# Nanobody mutations at the surface of ExbD

The nanobody covered a largely hydrophobic surface of the biopolymer transport protein ExbD from Pseudomonadota, formed by one face of a helix and the loops beside it.

Target sequence: MTPQPPMPDPVKNKVGVDADGVIRWNGAAIDRLTLRQYLAASLRMPVEPELQFQPDAAARYLAVDEVLADIRRSGVTKLGFVGNERYRDF

Starting nanobody: QVQLQESGGGLVQAGGSLRLSCAASGRTSSLRFMGWFRQAPGKEREFVATVAVRHGILVYADFVKGRFTLSRDNAKNMVYLQMNSLKPEDTAVYYCGASEDYRNPNNPEYYDYWGQGTQVTVSS

Predicted starting complex, target first:
């Protein structure tokens, strides 16, 4: 039995795709089924948390496309990319 | 090769609205993002909004959320920026950018193609 990763953070989460195609949620490696579960859980929260997407520069486009398709299909609305909420030196 | 052509800029009073258009032509099947940046004199080019063109995912900078709406016409390779409740601080040259890369789309250095820009001036 594979232990299920922790629930999404109620404020902000980060999803990435590394160069080997591994999906990471807040740094923890996950699969696409878990990704969809986390996206659905995020929408069930009282306030939808922010989701940041950060694919690795070397990530294969197919792997990135699949994650983006899952994100689109989920219905989340607070999607950003790394740097969208930059605070420094404004 | 991709060419981008902006239109719709102009002079408007504070509180007014403008709609910017960007048409992409050429080998557009390689594009991943199309979006808008702006640059005021003496400042760096600033992210406004972009769309992940293969998925229709819209991404906005925090400062324009609720006032600007990005939309697209996939059949015509067009993106539009509807700008409402304009403020003098919105005065800038607005550039359409397009990227063939999924890297950080709010960083202008990752955009491969740019239009010539369209001036938006918001008077008090």
């Amino acid at each position: 039995m594979t232990p299920q990763p922790p629930m999404p953070d109620p404020v902000k989460n980060k999803v990435g795709v590394d160069a080997d195609g591994v999906i990471r949620w807040n740094g923890a490696a996950i699969d696409r089924l878990t990704l969809r579960q986390y996206l659905a859980a995020s929408l069930r929260m009282p306030v939808e948390p922010e989701l940041q997407f950060q694919p690795d520069a070397a990530a294969r486009y197919l792997a990135v496309d699949e994650v983006l398709a899952d994100i689109r299909r989920s219905g989340v609305t607070k999607l950003g990319f790394v740097g969208n909420e930059r605070y420094r030196d404004f | 090769q991709v060419q981008l052509q902006e239109s719709g800029g102009g002079l408007v009073q504070a509180g007014g609205s403008l709609r910017l258009s960007c048409a992409a032509s050429g080998r557009t099947s390689s594009l991943r993002f199309m979006g808008w940046f702006r640059q005021a004199p003496g400042k760096e080019r600033e992210f406004v909004a972009t769309v992940a063109v293969r998925h229709g995912i819209l991404v906005y900078a925090d400062f324009v959320k609720g006032r600007f709406t990005l939309s697209r016409d996939n059949a015509k390779n067009m993106v539009y920026l509807q700008m409402n409740s304009l403020k003098p601080e919105d005065t800038a040259v607005y550039y359409c950018g397009a990227s063939e890369d999924y890297r950080n789309p709010n960083n202008p250095e990752y955009y491969d193609y740019w239009g010539q820009g369209t001036q938006v001036t918001v008077s008090s």

In the starting complex, the binder's CDR2 residues Arg54, His55 and Ile57 and its CDR3 residue Tyr102 lay along the target helix between Tyr61 and Arg72. Binder residues Phe33, Val59 and Pro105 gathered around the target's loop residue Phe81. Numbering is sequential along each chain and follows no antibody scheme.

All structures were predicted, and all changes in binding were computed from them rather than measured. Each step mutated the template, meaning the best design so far, and was compared with it.

## Step 1: Tyr102→Lys

Tyr102→Lys in CDR3 was far inferior by the score. The tyrosine had rested against target Tyr61, Val64, Asp65 and Leu68 and hydrogen-bonded to Asp65. The variant could not be placed reliably. Although lysine might pair with Asp65, its charged, flexible chain was probably a poor substitute for a ring among hydrophobic neighbours.

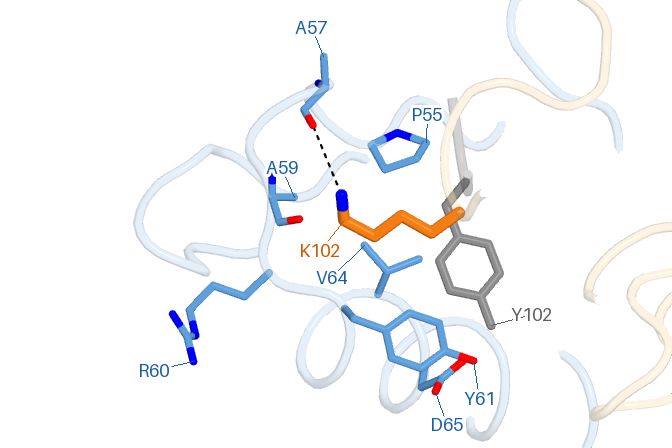
Tyr102→Lys near target Tyr61, Val64 and Asp65, with the old side chain in gray, the new one in orange and target residues in blue. In every panel, a dashed line is a polar contact in that particular model; some don't hold up in repeat predictions, and the text doesn't count them.

## Step 2: Arg32→Pro

With Arg32→Pro in CDR1, the modelled interaction got weaker. Arginine had lain against target Tyr61, which proline scarcely reached. The binder also shifted, and the backbone of its Glu100 lost a hydrogen bond to Tyr61, so the loss at this tyrosine extended beyond the mutated loop.

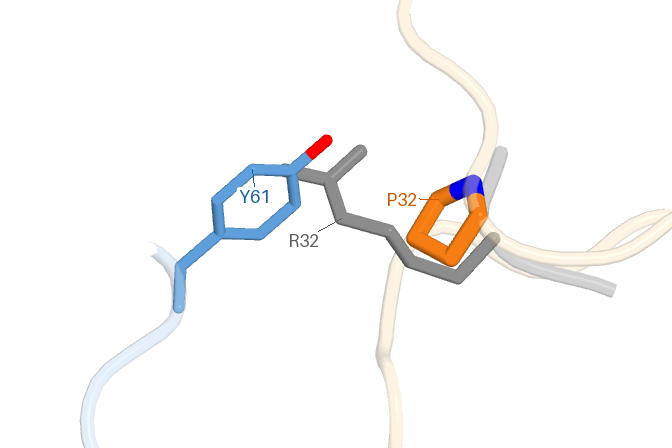
Arg32→Pro beside target Tyr61.

## Step 3: His55→Tyr

His55→Tyr in CDR2 came out behind in the prediction. Histidine had fitted against target Asp65, Leu68 and Ala69, hydrogen-bonding to the Asp65 backbone and, through its own backbone, to Arg72. No dependable complex emerged with tyrosine, whose longer side chain may have been unable to reproduce that geometry.

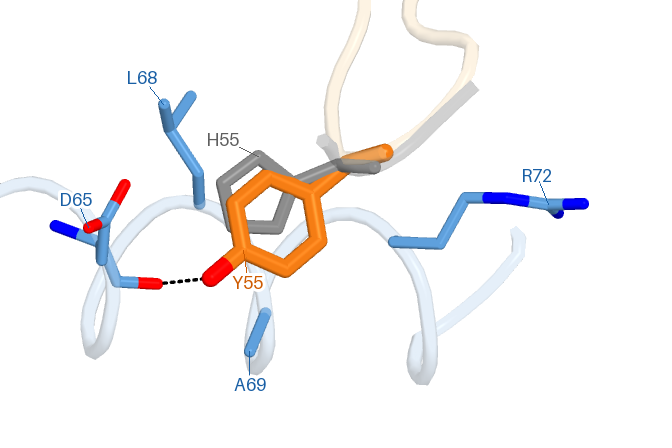
His55→Tyr with target Asp65, Leu68, Ala69 and Arg72.

## Step 4: Phe33→Met

The CDR1 mutation Phe33→Met weakened the modelled interaction. Phenylalanine had made an aromatic contact with target Phe81, whereas the variant's placement was uncertain. Methionine is also hydrophobic, which suggests that the flat, rigid ring mattered.

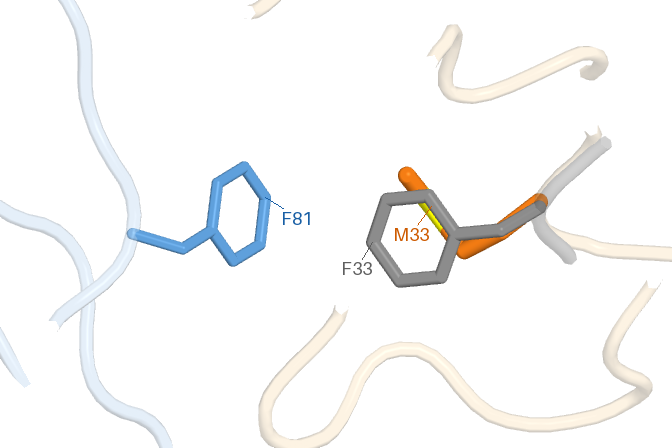
Phe33→Met beside target Phe81.

## Step 5: Gly56→Trp + Ile57→Phe + Asn104→Phe

Gly56→Trp + Ile57→Phe + Asn104→Phe was inferior to the template by the score. In CDR2, Trp56 only grazed target Arg72, as glycine had, while Phe57 kept the contacts with Leu68, Arg72 and Leu79 and added Ile71 and Phe81. In CDR3, Phe104 exchanged a hydrogen bond to the target's Val82 backbone for contact with Gly83. The binder moved, and its Asn106 stopped packing against target Asn84. The added bulk may have disturbed the fit, but no single mutation could be blamed.

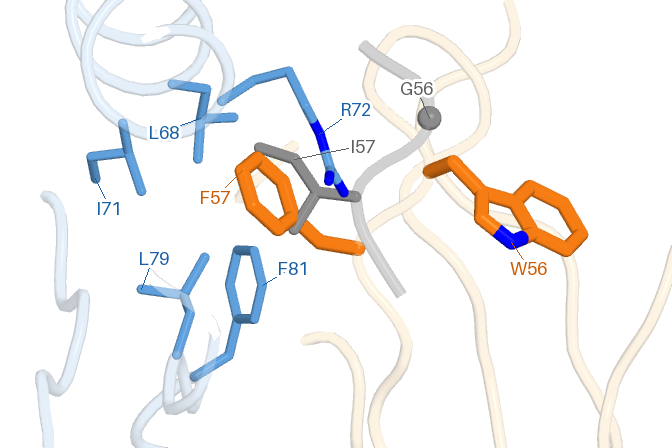
Ile57→Phe and Gly56→Trp with target Leu68, Ile71, Arg72, Leu79 and Phe81.

## Step 6: Arg32→Trp + Phe33→Ile + Val59→Thr

The prediction put Arg32→Trp + Phe33→Ile + Val59→Thr far behind. Arg32 had touched target Tyr61, and Phe33 and Val59 had both met Phe81. The variant had no convincing binding mode, perhaps because contacts with both aromatic residues were disturbed at once.

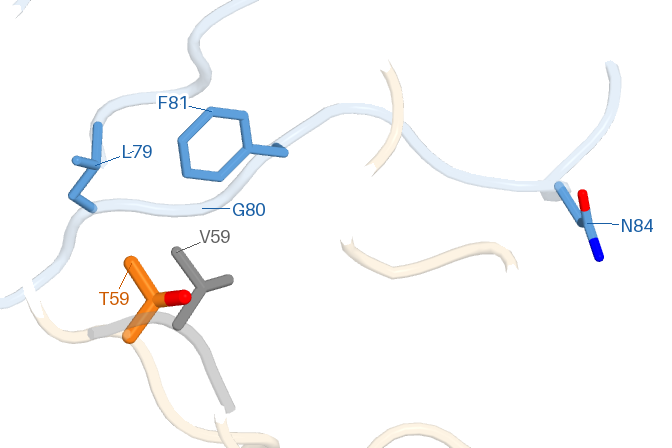
Val59→Thr near target Leu79, Gly80, Phe81 and Asn84.

## Step 7: Arg32→Met

Arg32→Met gave a weaker modelled interaction. Methionine could in principle mimic the long stem of arginine against target Tyr61, but the structure was too uncertain to show this. Together with the proline result, this hinted that arginine's flat, charged tip contributed.

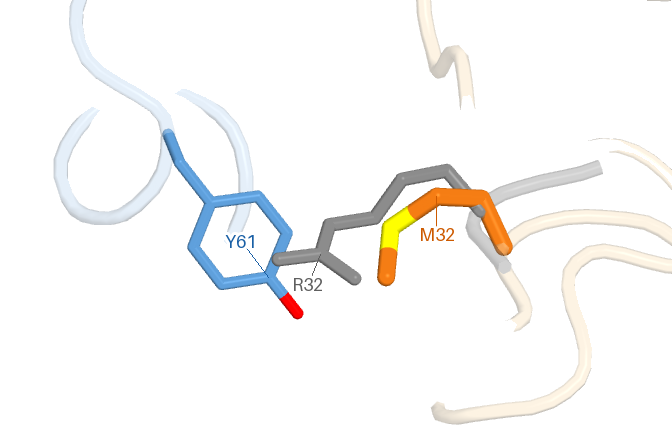
Arg32→Met next to target Tyr61.

## Step 8: Pro105→Phe

By the score, Pro105→Phe in CDR3 was inferior. Proline had sat against target Phe81, and the variant had no well-defined position on the target. A large ring may have crowded a site already occupied by the binder's Phe33 and Val59.

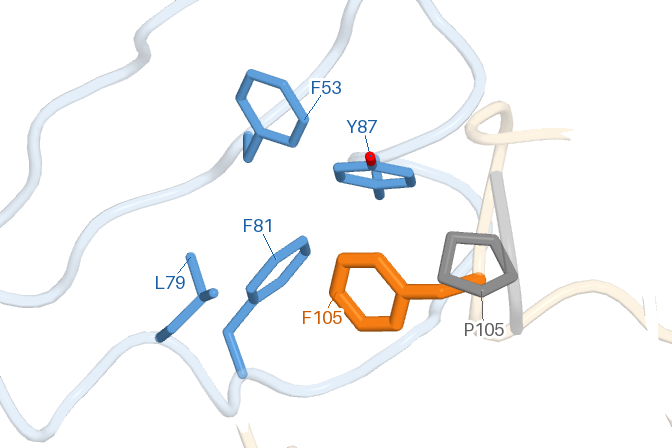
Pro105→Phe with target Phe53, Leu79, Phe81 and Tyr87.

## Step 9: Tyr102→Phe

Tyr102→Phe came out behind the template in the prediction. Phenylalanine kept the ring but lacked the hydroxyl needed for the hydrogen bond to target Asp65. Its contacts could not be assigned with confidence, although losing that bond was the simplest explanation.

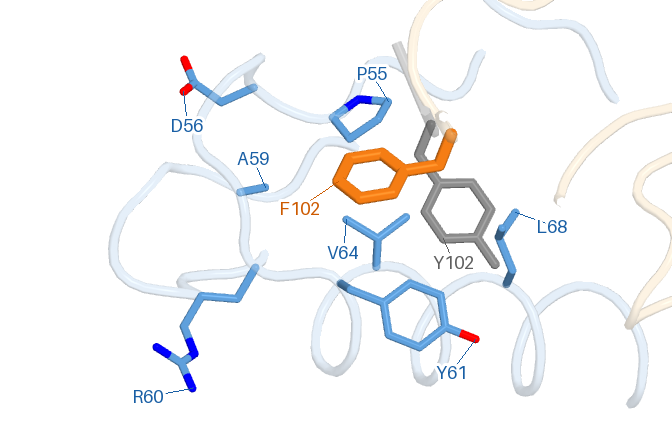
Tyr102→Phe near target Pro55, Tyr61, Val64 and Leu68.

## Step 10: Tyr102→Val

The modelled interaction got weaker with Tyr102→Val. No trustworthy arrangement was found for this variant. Valine is nonpolar but short, so it probably could not span the target helix from Tyr61 to Leu68, and its side chain offered Asp65 no hydrogen bond.

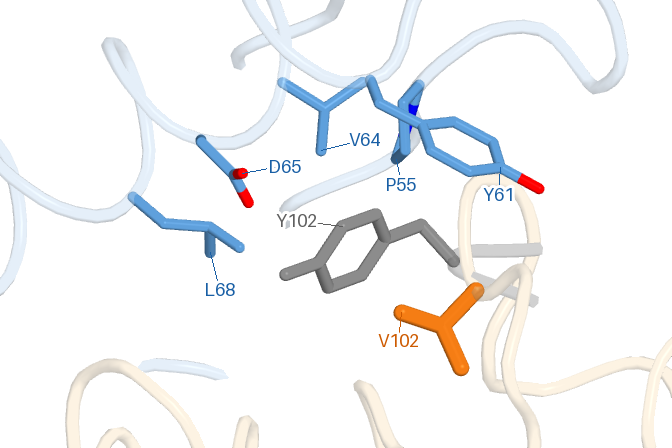
Tyr102→Val with target Tyr61, Val64, Asp65 and Leu68.

## Step 11: Tyr102→Arg

Tyr102→Arg fell far behind in the prediction. The tyrosine's contacts with the target helix gave way to an unresolved interface. Both positively charged replacements fared worse than the nonpolar ones, suggesting that this site tolerated such a charge poorly despite the nearby target Asp65.

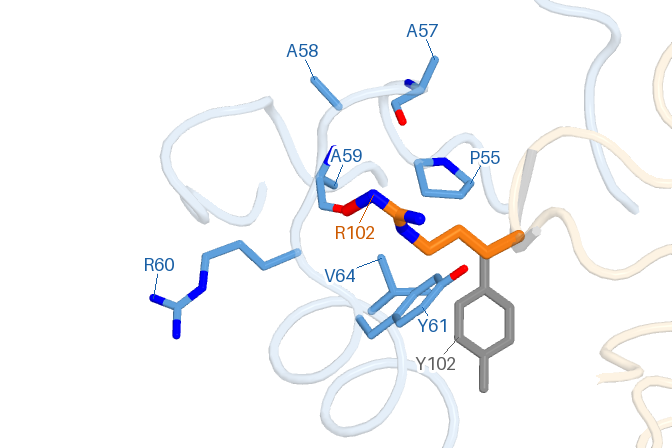
Tyr102→Arg near target Pro55, Arg60, Tyr61 and Val64.

## Step 12: Val59→Ala + Tyr102→Val + Asn106→Lys

Val59→Ala + Tyr102→Val + Asn106→Lys made the modelled interaction much weaker. In the template, Val59 met target Phe81, Tyr102 covered the helix, and Asn106 hydrogen-bonded to target Asn84 and the backbones of Val82 and Gly83. The new contacts were indeterminate. The loss exceeded that of Tyr102→Val alone, so one or both accompanying mutations probably added to it.

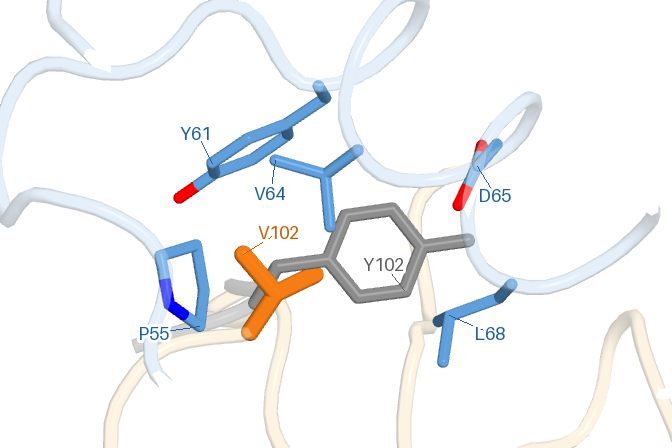
Tyr102→Val beside target Pro55, Tyr61, Val64, Asp65 and Leu68.

## Step 13: Val59→Ile

Val59→Ile in CDR2 was about level with the template by the score. Isoleucine contacted target Phe81 as valine had, although the binder shifted. The extra carbon seemed to be accommodated without benefit, and the starting design remained the template.

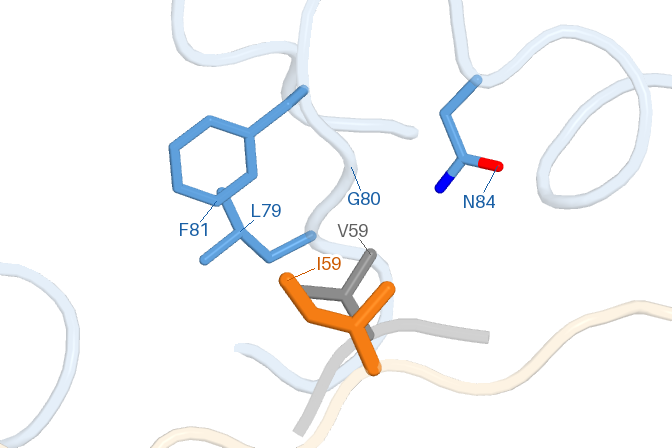
Val59→Ile with target Leu79, Gly80, Phe81 and Asn84.

## Step 14: Pro105→Gly

With Pro105→Gly, the modelled interaction got stronger, and the variant became the template. Glycine gave up most of proline's contact with target Phe81, and binder Asn106 no longer packed against Asn84. In exchange, binder Thr50 reached target Phe81, Ile57 reached Ile71, and Val59 reached Leu79. A smaller, more flexible residue may have let CDR2 settle onto the target, consistent with the opposite effect of phenylalanine here.

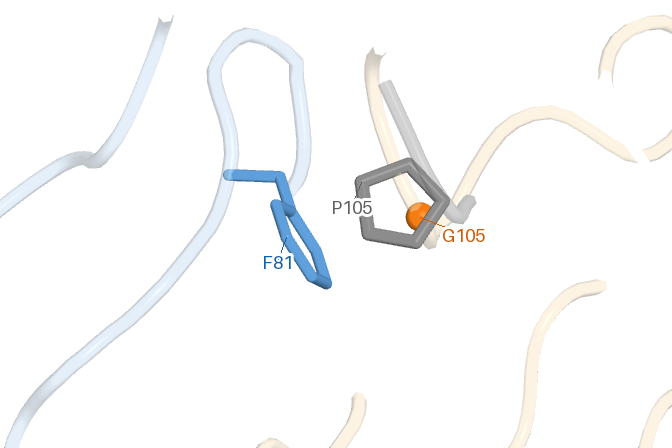
Pro105→Gly beside target Phe81.

## Step 15: Asp101→Trp + Arg103→Met + Asn106→Phe

Asp101→Trp + Arg103→Met + Asn106→Phe was far inferior by the score. In the new template, Asp101 only brushed target Tyr61, Arg103 touched Ala57, and Asn106 lay against Phe81 and Tyr87, with its backbone hydrogen-bonded to Tyr87. Making these CDR3 residues hydrophobic left no credible complex, so the contacts could not identify the cause.

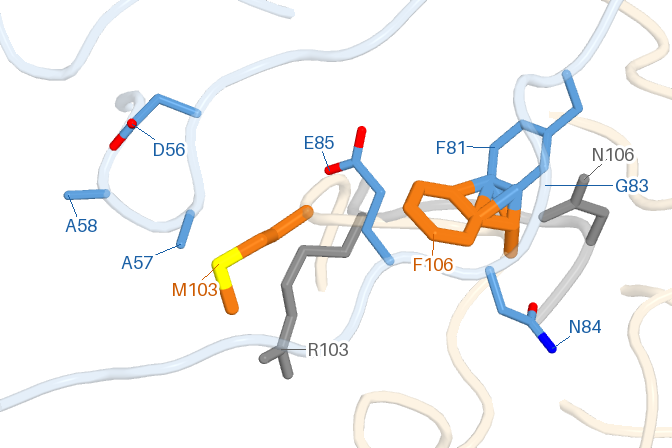
Asn106→Phe and Arg103→Met near target Asp56, Ala57, Phe81 and Asn84.

## Step 16: Asn106→Gly

Asn106→Gly came out ahead in the prediction and was carried forward alongside Gly105. Glycine lost asparagine's contacts with target Tyr87 and hardly touched Phe81, so the contacts did not explain the gain. Two consecutive glycines may have relieved strain in CDR3.

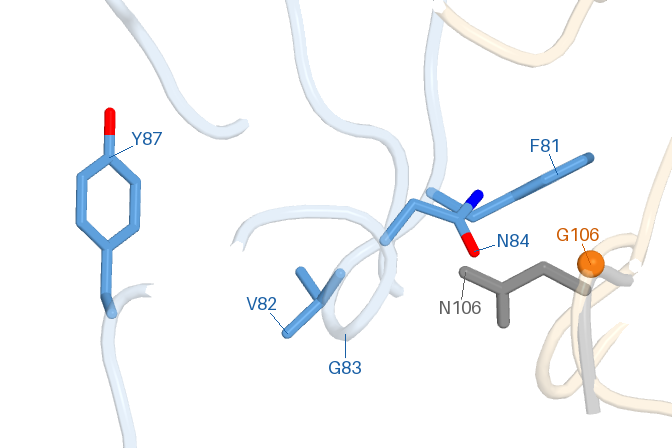
Asn106→Gly with target Phe81, Val82, Gly83, Asn84 and Tyr87.

## Step 17: Glu100→Leu + Asp101→Ser + Arg103→Tyr

Glu100→Leu + Asp101→Ser + Arg103→Tyr was superior by the score, and all three mutations entered the template. Leu100 kept the backbone hydrogen bond to target Tyr61, and Ser101 stayed peripheral. Tyr103 lay against target Asp56 as well as Ala57, while binder Tyr102 gained contact with Phe53.

There were apparent costs. Binder Arg54 lost its packing against target Asp65 but kept the salt bridge, and binder Asn104 lost its contact with Phe81 and its bond to the Val82 backbone. The binder's Asp62 also came near the like-charged target Glu50. Broader aromatic packing may have outweighed these changes, although no mutation was tested alone.

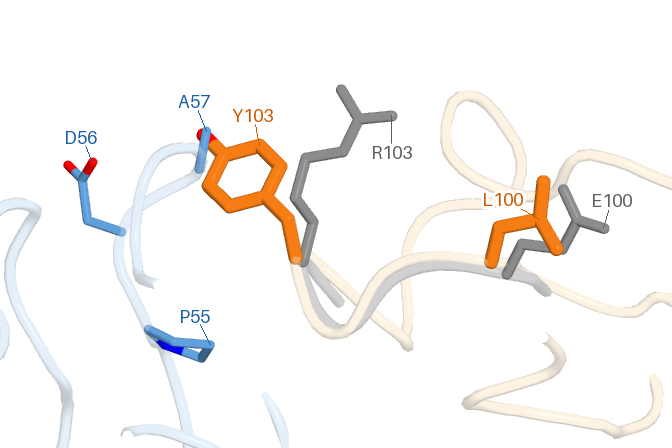
Arg103→Tyr and Glu100→Leu with target Pro55, Asp56 and Ala57.

## Step 18: Val59→Thr + Leu100→Val + Tyr102→Ser

The modelled interaction got far weaker with Val59→Thr + Leu100→Val + Tyr102→Ser. Val59 had covered target Leu79, Gly80 and Phe81, the Leu100 backbone had bonded to Tyr61, and Tyr102 had bridged Phe53 and the helix. The variant could not be positioned with confidence. Earlier steps made the missing tyrosine a likely contributor, but its share was not isolated.

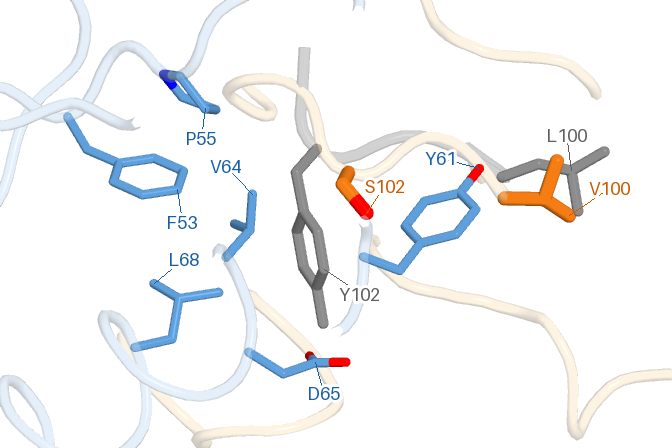
Tyr102→Ser and Leu100→Val, laid onto the template's pose, near target Phe53, Tyr61, Val64, Asp65 and Leu68.

## Step 19: Gly106→Glu

Gly106→Glu came out behind in the prediction and was not kept. Unlike glycine, glutamate contacted target Gly80, Phe81 and Val82. It hydrogen-bonded to the Phe81 backbone, as binder Gly105 now did, and its own backbone bonded to target Arg86. However, the binder shifted, separating its Phe47 from target Phe81, Ile57 from Ile71, and Val59 from Gly80. The new polar bonds apparently did not repay the lost packing.

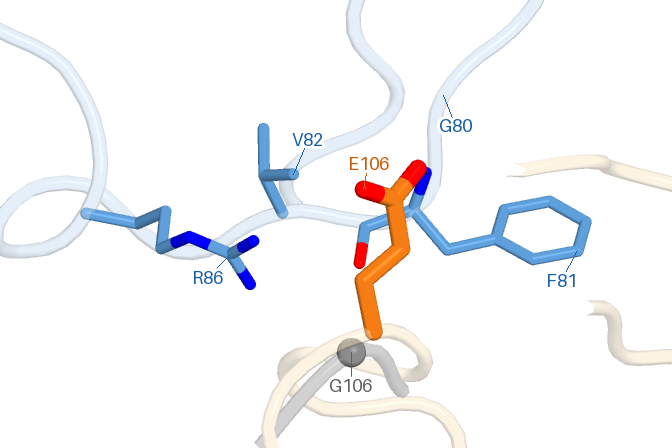
Gly106→Glu with target Gly80, Phe81, Val82 and Arg86.

## Final design: Glu100→Leu + Asp101→Ser + Arg103→Tyr + Pro105→Gly + Asn106→Gly

The best design was the template from step 17, with all five of its mutations in CDR3. It came out far ahead of the starting nanobody in the prediction, and its interface was modelled with confidence.

Final sequence: QVQLQESGGGLVQAGGSLRLSCAASGRTSSLRFMGWFRQAPGKEREFVATVAVRHGILVYADFVKGRFTLSRDNAKNMVYLQMNSLKPEDTAVYYCGASLSYYNGGNPEYYDYWGQGTQVTVSS

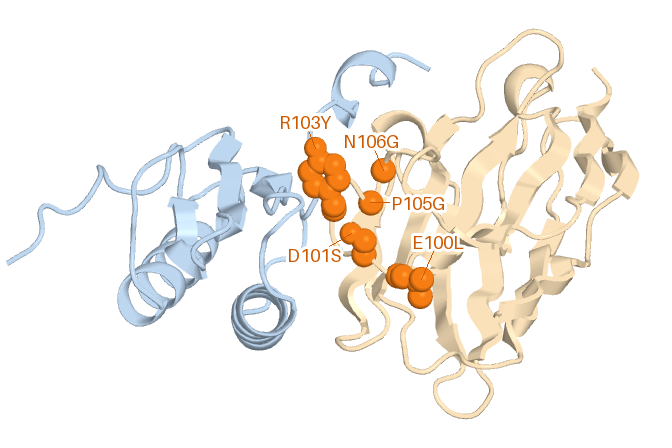
The whole final complex, with the target in pale blue, the binder in pale orange and side chains that differ from the start as orange spheres.

On the target helix, the predictions favored tyrosine at binder position 102, where it combined broad hydrophobic packing with a hydrogen bond to Asp65 and outperformed every replacement tried. They also preferred arginine at position 32 against target Tyr61 and histidine at 55 against Asp65, Leu68 and Ala69. The binder's Arg54 salt bridge and Ile57 packing completed this side, although neither was tested on its own.

Around target Phe81, the favored binder had an aromatic ring at 33 and valine or isoleucine at 59, supported by Phe47 and Thr50. Its framework added a bond from the Tyr60 backbone to target Asn84 and a salt bridge from Asp62 to target Arg88. In CDR3, glycine was preferred at 105 and 106, and Leu100, Ser101 and Tyr103 were favored as a group.

The predictions argued against positive charge at 102, a bulky ring at 105 and glutamate at 106. Extra contacts at a mutated residue did not help when the rest of the binder lost part of its fit.